Designing a minibinder for a bacterial iron uptake protein

The target is the bacterial iron uptake protein A2: MANRIARALRLIPVAALGLVGFASAQQRVVNVLCSPDLAWCEALGPAFKQATGIDLRFVRLSSGEGLARLRAEASRPQFDVWFGGTGDPHLIAFNEGLTEFYKPKAWNDIREDLRKAVGETYIPLYTGAIGFVVNPQVLQRRNLPEPKRWTDLADPRYKGLIAMPDPNTSGTGYTILATLVQIYGEDQAFSLLAKIHRNIAQYTRSGSAPGQLAGRGDVAIAIQFAHDGVKFAMEGFPLKIYFPLEGVGYEIGGLSLIKGAPNREAAIRFIEWALTPEAQAIAAKAGSLQIQSNKKTPVPPNSPKLASITLIKYDFAKYGSTDVRNRIVGRWTKDIFPQPR

The starting binder has 92 residues in three helices: NEPLEEIKEIIEEIKKFLKERQNELEEDGGEDEELYFEVLKLRFEIFYLKEEFLQLEFEFEMGFNNNEEFQEKFQKFFEKLEKFVEKLEERF

Co-folded model of the target and the binder:
Amino acid sequence: MANRIARALRLIPVAALGLVGFASAQQRVVNVLCSPDLAWCEALGPAFKQATGIDLRFVRLSSGEGLARLRAEASRPQFDVWFGGTGDPHLIAFNEGLTEFYKPKAWNDIREDLRKAVGETYIPLYTGAIGFVVNPQVLQRRNLPEPKRWTDLADPRYKGLIAMPDPNTSGTGYTILATLVQIYGEDQAFSLLAKIHRNIAQYTRSGSAPGQLAGRGDVAIAIQFAHDGVKFAMEGFPLKIYFPLEGVGYEIGGLSLIKGAPNREAAIRFIEWALTPEAQAIAAKAGSLQIQSNKKTPVPPNSPKLASITLIKYDFAKYGSTDVRNRIVGRWTKDIFPQPR
Amino acid sequence: NEPLEEIKEIIEEIKKFLKERQNELEEDGGEDEELYFEVLKLRFEIFYLKEEFLQLEFEFEMGFNNNEEFQEKFQKFFEKLEKFVEKLEERF
């Protein structure tokens, strides 16, 4: 098999590809800061072009990296729209005047609980819950139990077997910290985080990278949004999804109009299109199983079933504020991250 | 474009081959642990090679790059795929 594949690859005339190209005409464009998975980001452009004739260009950045980029470019914005990512950085960007609220025509079709949670700040795009993405092959070979609770992750037998996103670069990482603070209170949450820290193999830049590490066997347990782990399980990686019994936080994915957008008219057309059920269905086709914000969009059958999960009453207004985020992430950076692992 | 379609087919053959190796190793009760996790790592490698290819194909179809820029990006990708296939050939 491998030898046949190697022979087939050697026969491909790479030079022939160099003669095929497009003469790029001057076209209307929208520049998108895109924070969800790459496959979803890549699928937007062809569909938007077909619907509107407008070219879509994107840069993929995590929510935390996206916020940092918007701050750095505030005097001369390069992006028109921020698509996806955890809502806390979107709320911060709005409060800092980096983005502005635009009320879409589909506003009343957005799920009411999501609208009420964020108010007129950013536009809710999707929702999904935190979970454990677990590789049972790694655990079984080490004779370790599968975790059921947040407190199980403190067991020193998991040393070097846990990954989670870095709260400084990832909104998923911050959502995990804020979840634990809301379950236990800040002091007890940070006591638990210190114990979990001793078991962390890697803090990742992106929110879905821990599940990749678990899927290839570098760690046993990834803490992240569950829907990204389901994607890897559907690709046939040896992964199971667990929801901690103490409860889990959830995200509201953001959609924001950049203040000073260079292509404002195209940005508004993109926002209006992105909230249609047809456009939101692209997520599932690209393997992203978040529940979409427009209540007319069909829920994928493989999505995590939120009704079977103990969701905490997440205070998005409080934990989305700049002051609270800076204090919690700052405390983690000072008191947890430097400790030995 | 026929060369692009051939590359897609090769990538899918590699993905199928590695998935079958994973299944066989799981059925053997994980006796060769080192090979099992090596197969999983190879599966992630080809998964992301496919994503890189799809991005290049998209950029080509939409005209985001000039011919010279596309050729450089594609050549780098093709070298990665060749090295990956050489690794498979040595292992299997």

The binder's second helix lies across a target patch that includes Arg141, Gln212, Arg216, Phe232, Phe237 and Pro238. Its first and third helices meet the target's greasy N-terminal stretch, including Ile5, Leu9, Ile12 and Leu17. Every structure and binding verdict here comes from computation, not experiment.

Each round makes several substitutions in the running best, and they carry forward only if the result outranks it. Since they arrive together, any explanation is an inference.

Do Ile14 to Phe, Phe44 to Leu, Leu81 to Ala and Glu82 to Asp undermine what the starting binder does well? No, predicted binding keeps pace. In the second helix, the smaller Leu44 keeps target Gln212, Phe232 and Phe237 but lets go of Gly215 and Arg216. Phe14 still rests on target Ile5. In the third helix, Ala81 hardly reaches target Leu9, while Asp82 trades that residue for a salt bridge with Arg10. Gains and losses may cancel, and the start remains the running best.

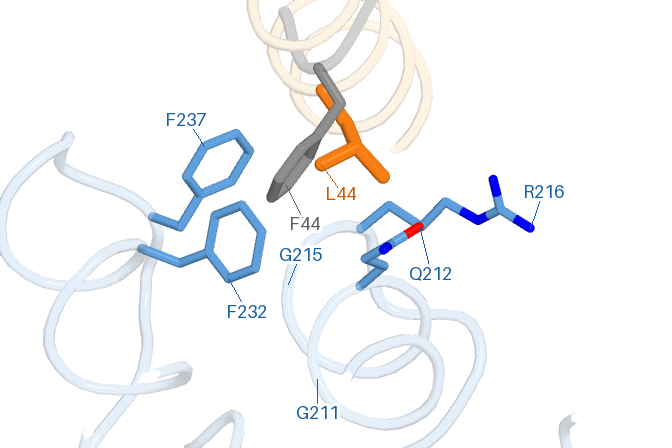
Phe44 to Leu near target Gln212, Arg216, Phe232 and Phe237, with the old side chain gray, the new one orange and target residues blue. Only one of the repeated predictions is pictured each time, with dashes for its possible hydrogen bonds; the text follows the consensus of the predictions, so the two can differ.

What happens to predicted binding with Lys41 to Pro, Phe44 to Met, Phe64 to Leu and Asn67 to Gln? It improves, and all four carry forward. Met44 keeps all of the phenylalanine's partners, and its flexible chain may settle among them more easily. Gln67, in the third helix, newly reaches target Leu19. Pro41 stays against target Arg216 but gives up a salt bridge with Asp218, and the loop's Leu64 loosens from target Arg57.

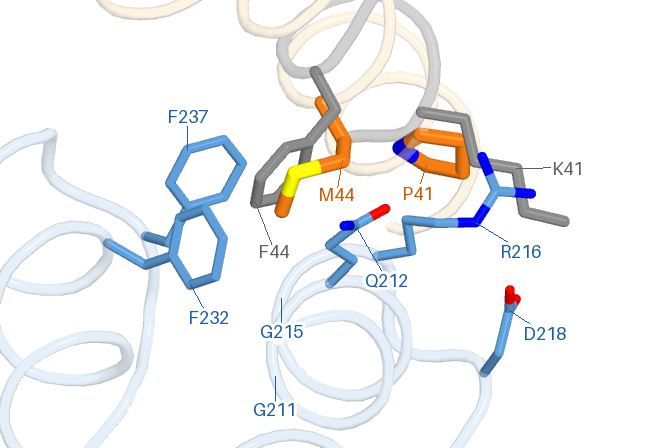
Phe44 to Met and Lys41 to Pro near target Arg216, Asp218, Phe232 and Phe237.

How would you rate Ile7 to Val, Gly30 to Leu and Glu45 to Asp: helpful, harmful or neutral? They help predicted binding and join the running best. Glu45 had no lasting partner, whereas the shorter Asp45 forms a salt bridge with target Arg216, plausibly because its charge is better placed. Val7 preserves the first helix's contact with target Ile12, and the loop's Leu30 just grazes target Gln137.

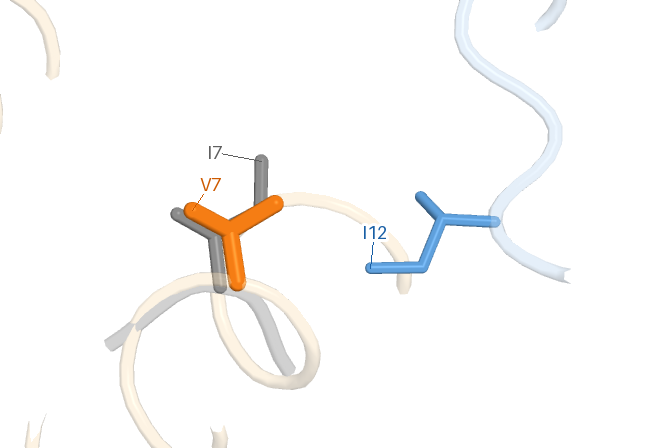
Ile7 to Val beside target Ile12.

Do Pro3 to Ile, Arg43 to Glu and Phe47 to Lys undermine the running best? Yes, predicted binding falls sharply. Arg43 hydrogen-bonded to the backbone of target Glu235 and Gly236 and lay against Phe237; Glu43 does neither. Lys47 leaves target Phe232 and Glu235 for Asp37 and Leu38 as the binder shifts. Ile3 adds target Pro13 and Ala16, apparently too little to offset two lost anchors in the second helix.

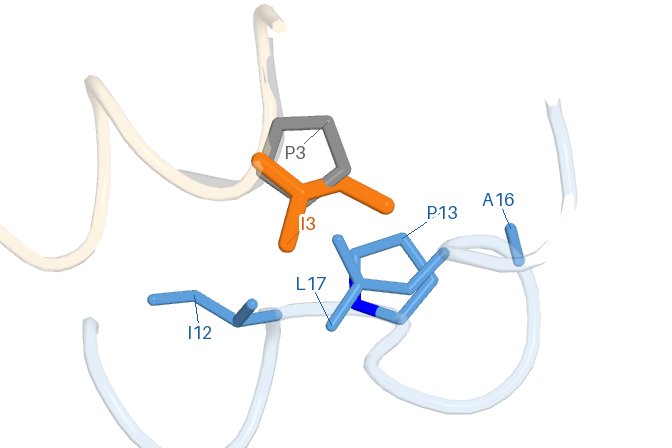
Pro3 to Ile near target Pro13, Ala16 and Leu17, with the earlier binder superimposed on this round's model.

What happens if we go with Phe17 to Glu, Met44 to Phe and Asp45 to Glu? Predicted binding gets much weaker. Glu45 loses the salt bridge with target Arg216, the clearest suspect. Phe44 meets the same residues as methionine did, and Glu17, in the first helix, keeps target Met1 while gaining a salt bridge with Arg4. The contacts hardly explain so large a drop.

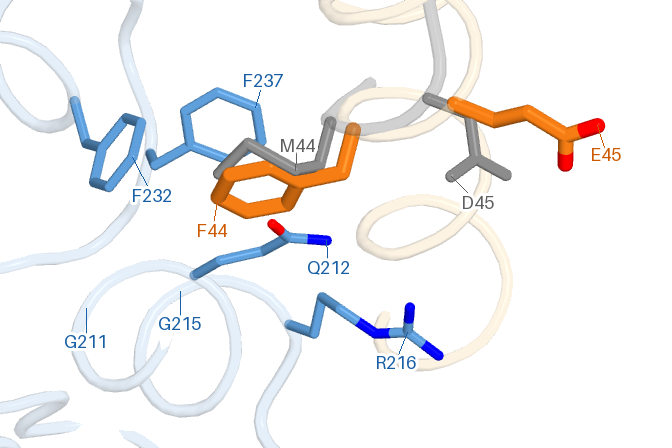
Met44 to Phe and Asp45 to Glu near target Gln212, Arg216, Phe232 and Phe237.

Do Glu26 to Asp, Glu33 to Gln and Phe74 to Tyr help, hurt or leave things level? They hurt predicted binding. Uncharged Gln33 cannot keep the second helix's salt bridge with target Arg141, and Asp26 loses a faint touch on target Pro238. Tyr74 leaves target Val14 and Leu17, where a hydroxyl may be unwelcome. The binder shifts, and its first helix also slips off target Leu17.

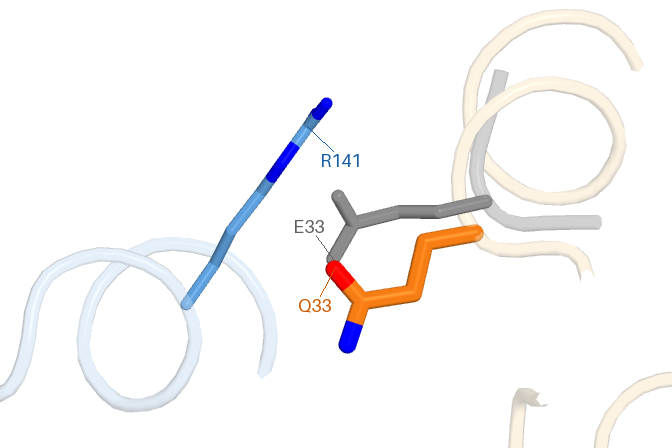
Glu33 to Gln beside target Arg141.

Would Leu40 to Phe, Leu81 to Ile and Glu89 to Lys undermine the running best? Yes, severely, the prediction says. Phe40 still meets target Arg216 and Pro238, but the binder moves, perhaps to accommodate the ring. Ile81 switches from target Leu9 to Ile5. Reversing the charge at 89 costs the third helix a salt bridge with target Arg10 and packing against Ala2 and Ala6.

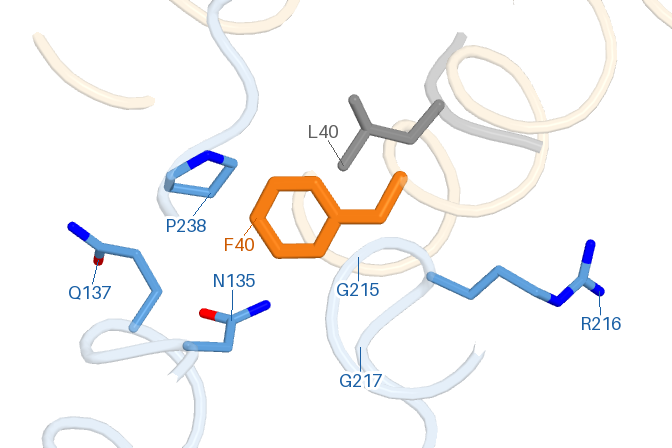
Leu40 to Phe near target Arg216, Gly217 and Pro238.

What becomes of predicted binding with Glu6 to Leu, Arg43 to Leu and Leu54 to Tyr? It weakens greatly. Leu43 still lies against target Phe237 but cannot donate hydrogen bonds to the backbone of Glu235 and Gly236, suggesting that grease alone is insufficient here. Leu6 keeps target Ile12, and Tyr54, like the leucine before it, only skims target Glu42.

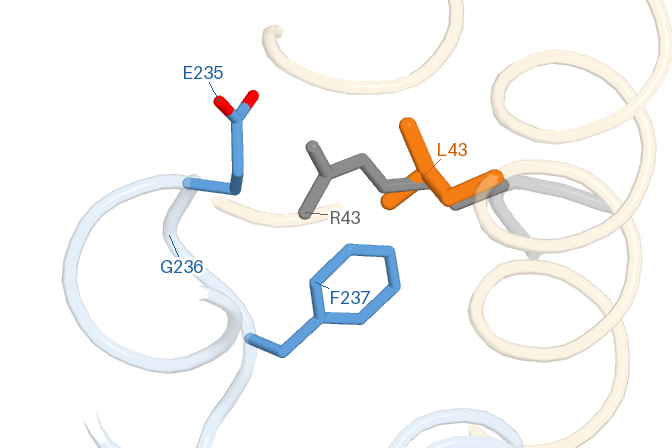
Arg43 to Leu beside target Glu235, Gly236 and Phe237.

How would you rate Leu40 to Phe, Phe60 to Tyr, Gln67 to Val and Phe70 to Leu? They hurt predicted binding badly. Phe40 adds target Phe237, yet the binder again shifts, strengthening the suspicion that the ring is too bulky. Tyr60 exchanges packing on target Val20 for a hydrogen bond to the backbone of Pro13. In the third helix, Val67 and Leu70 lose light contacts with target Leu19 and Leu17.

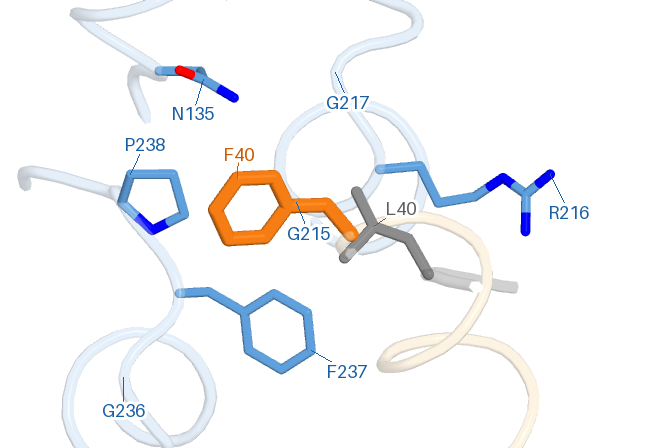
Leu40 to Phe near target Arg216, Phe237 and Pro238.

Do Asp45 to Pro, Leu64 to Tyr and Asn65 to Asp undermine the running best? Yes, modelled binding is far weaker. Pro45 removes the salt bridge with target Arg216 and may strain the second helix. In the loop, previously unengaged Tyr64's position now supplies a hydrogen bond to the backbone of target Gly18, while Asp65 loses a slight touch on target Phe22.

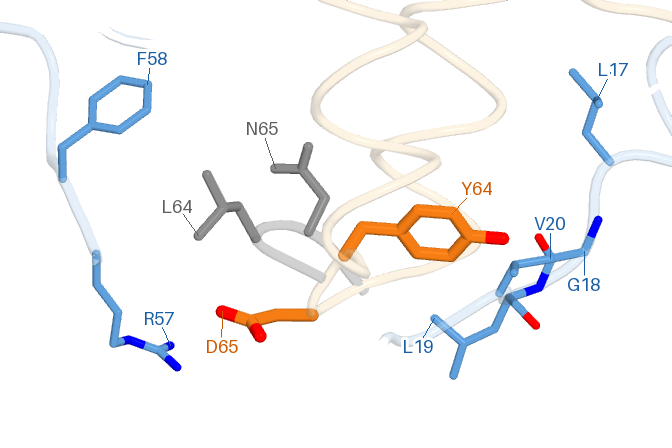
Leu64 to Tyr and Asn65 to Asp near target Gly18, Leu19 and Arg57.

What happens with Phe17 to Lys, Gln55 to Arg and Glu82 to Arg? Predicted binding is roughly unchanged, so the running best stands. The old side chains, one in each helix, touched target Met1, Leu38 (faintly) and Leu9, respectively. None of the new ones finds a steady partner, so those contacts seem dispensable.

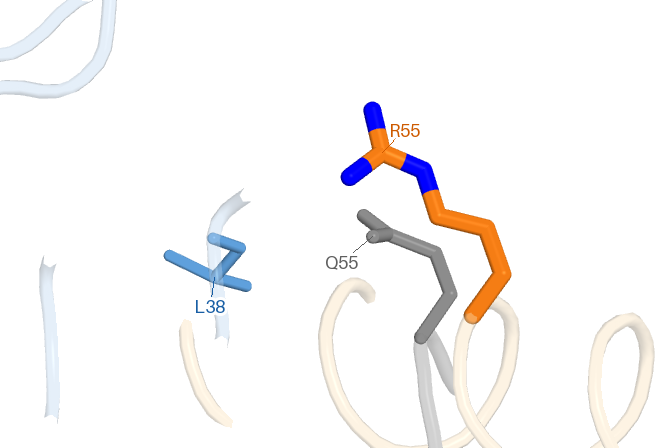
Gln55 to Arg near target Leu38.

Are Lys15 to Leu, Leu81 to Val and Leu88 to Phe helpful, harmful or neutral? They harm predicted binding. In the third helix, Val81 keeps target Leu9 and Phe88 presses more closely on target Ala2. However, Leu15 loses a light contact with target Glu235, and the binder's Ile10, Glu82 and Glu89 lose contacts with target Ile12, Leu9 and Arg10. No single cause stands out.

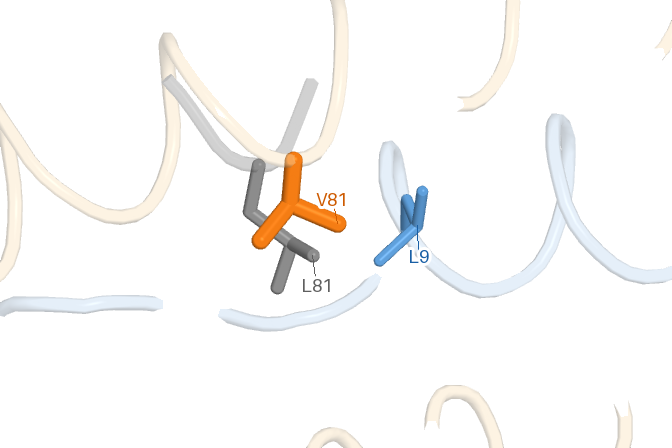
Leu81 to Val beside target Leu9.

Do Phe37 to Trp, Leu40 to His and Arg43 to Met undermine the running best? Yes, predicted binding drops steeply, and the binder cannot be placed reliably, so its new contacts are unknown. Phe37 had nestled among target Gln137, Val138, Arg141 and Gly217. Enlarging it, making position 40 polar and removing the hydrogen bond donors at 43 may disturb too much of the second helix's face.

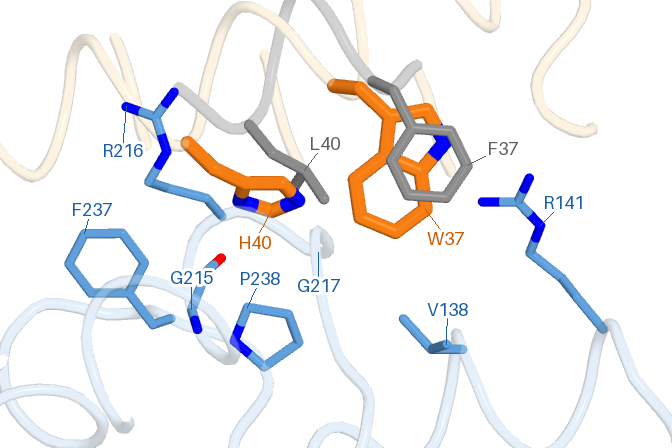
Phe37 to Trp and Leu40 to His near target Val138, Arg141, Arg216 and Pro238.

What happens if we choose Ile14 to Ala, Leu54 to Arg and Leu88 to Ile? Predicted binding stays about level, and nothing carries forward. Arg54 turns a glancing contact with target Glu42 into a salt bridge. That may balance Ala14 losing target Ile5 and Ile88 drifting from target Ala2.

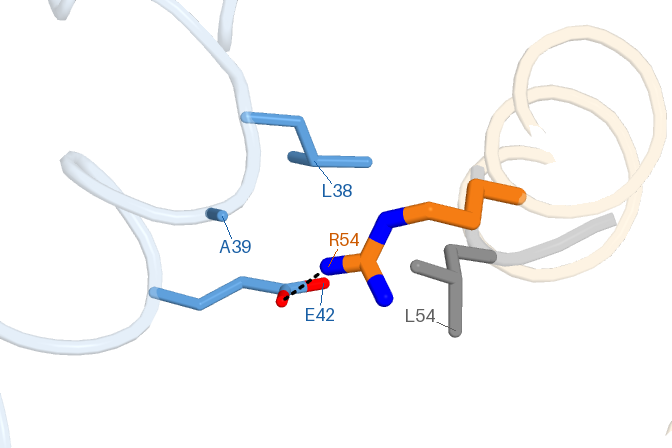
Leu54 to Arg near target Leu38 and Glu42.

How would you rate Tyr48 to Leu, Gln55 to Tyr and Phe58 to Tyr, all in the second helix? They help predicted binding and enter the running best. Gln55 only brushed target Leu38, but Tyr55 lies against Leu38, Phe58 and Arg60 and hydrogen-bonds to the backbone of Arg60. The binder's Tyr58 keeps its packing on the target's Phe58 and adds a hydrogen bond to that residue's backbone. Tyrosine seems suited to this target strand, offering both a ring and a hydroxyl. Leu48 stays on target Gln212 but gives up a hydrogen bond there and contact with Phe232, while the binder's Glu51 gains a salt bridge with target Lys231.

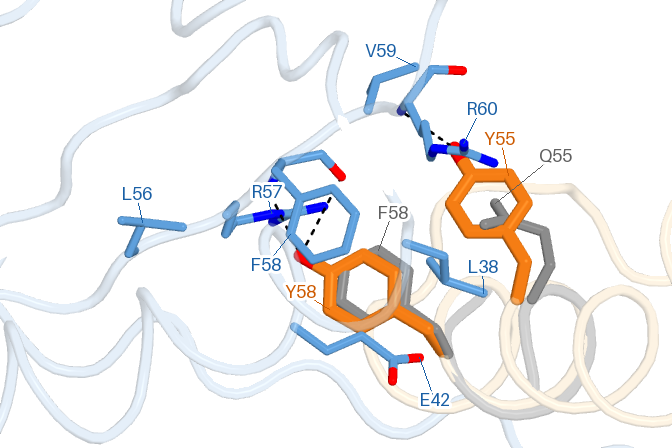
Gln55 to Tyr and Phe58 to Tyr near target Leu38, Phe58 and Arg60.

Do Leu40 to Ala, Glu61 to Leu and Phe78 to Lys undermine the running best? Yes, predicted binding is much poorer. Ala40 keeps target Arg216 but falls short of Pro238. Phe78 rested on target Leu9, Ile12 and Val14; Lys78 loses Val14 and, despite new backbone hydrogen bonds, puts a charge in a greasy patch. Position 61 has no steady partner either way.

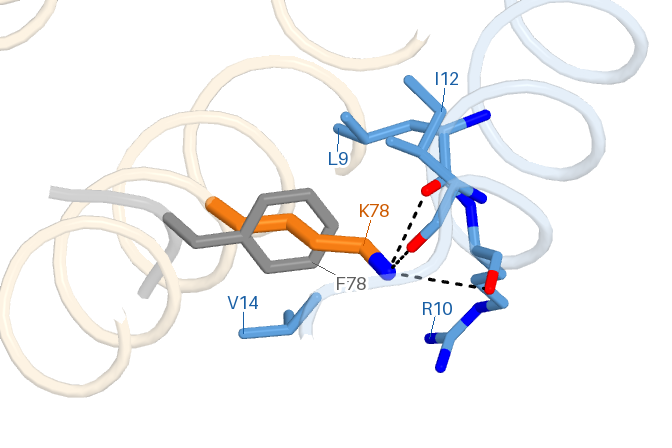
Phe78 to Lys near target Leu9, Arg10, Ile12 and Val14.

What happens to predicted binding with Asn1 to Met, Leu40 to Thr, Asp45 to Gln and Glu82 to Val? It weakens. Neutral Gln45 loses the salt bridge with target Arg216, the binder's Met1 loses a hydrogen bond to the backbone of target Gly18, and Val82 scarcely reaches target Leu9. Thr40 keeps target Arg216 and Pro238 and adds a backbone hydrogen bond, so it may not be the culprit.

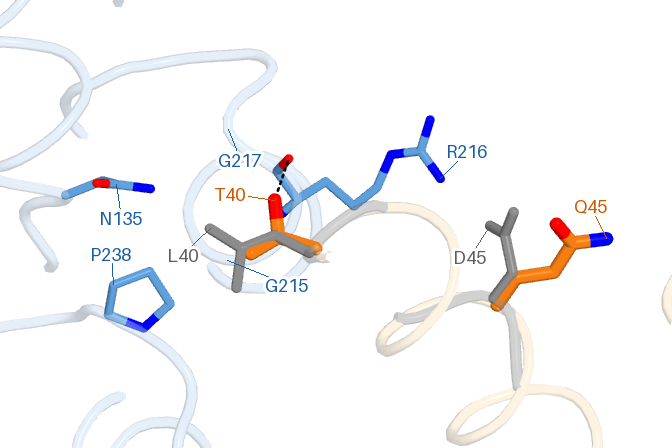
Leu40 to Thr and Asp45 to Gln near target Arg216 and Pro238.

The overall best combines the substitutions of rounds two, three and fifteen, and its predicted binding is far better than the start's, with a confidently modelled interface: NEPLEEVKEIIEEIKKFLKERQNELEEDGLEDEELYFEVLPLRMDIFLLKEEFLYLEYEFEMGLNNQEEFQEKFQKFFEKLEKFVEKLEERF

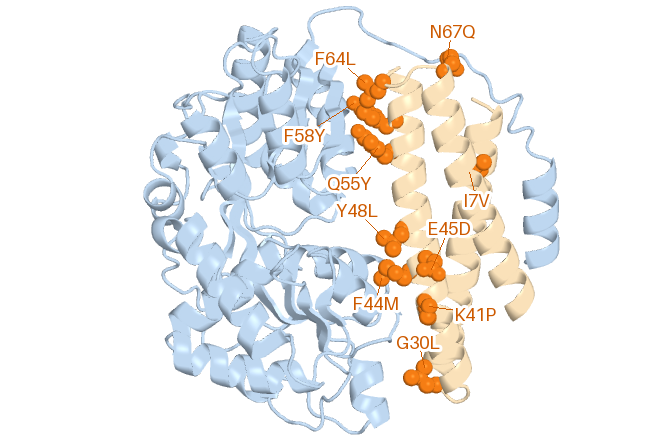
The whole final complex, with the target pale blue, the binder pale orange and side chains that differ from the start shown as orange spheres.

What does this target want? The predictions favor a second helix with Phe37 by target Val138, a medium-sized Leu40 against Pro238, and Met44 and Phe47 on Phe232. They favor Arg43 donating to the target backbone around Glu235, acidic Glu33 and Asp45 facing target Arg141 and Arg216, and tyrosines at 55 and 58 along the target strand. Every round that replaced Leu40, Arg43 or Asp45 lost ground, though always alongside other substitutions.

Against the target's N-terminal stretch, the predictions favor keeping greasy Phe74 and Phe78, while binder positions 14, 17 and 82 look more forgiving. They argue against a ring or a tiny side chain at 40, losing the hydrogen bond donors at 43, and replacing the short acid at 45.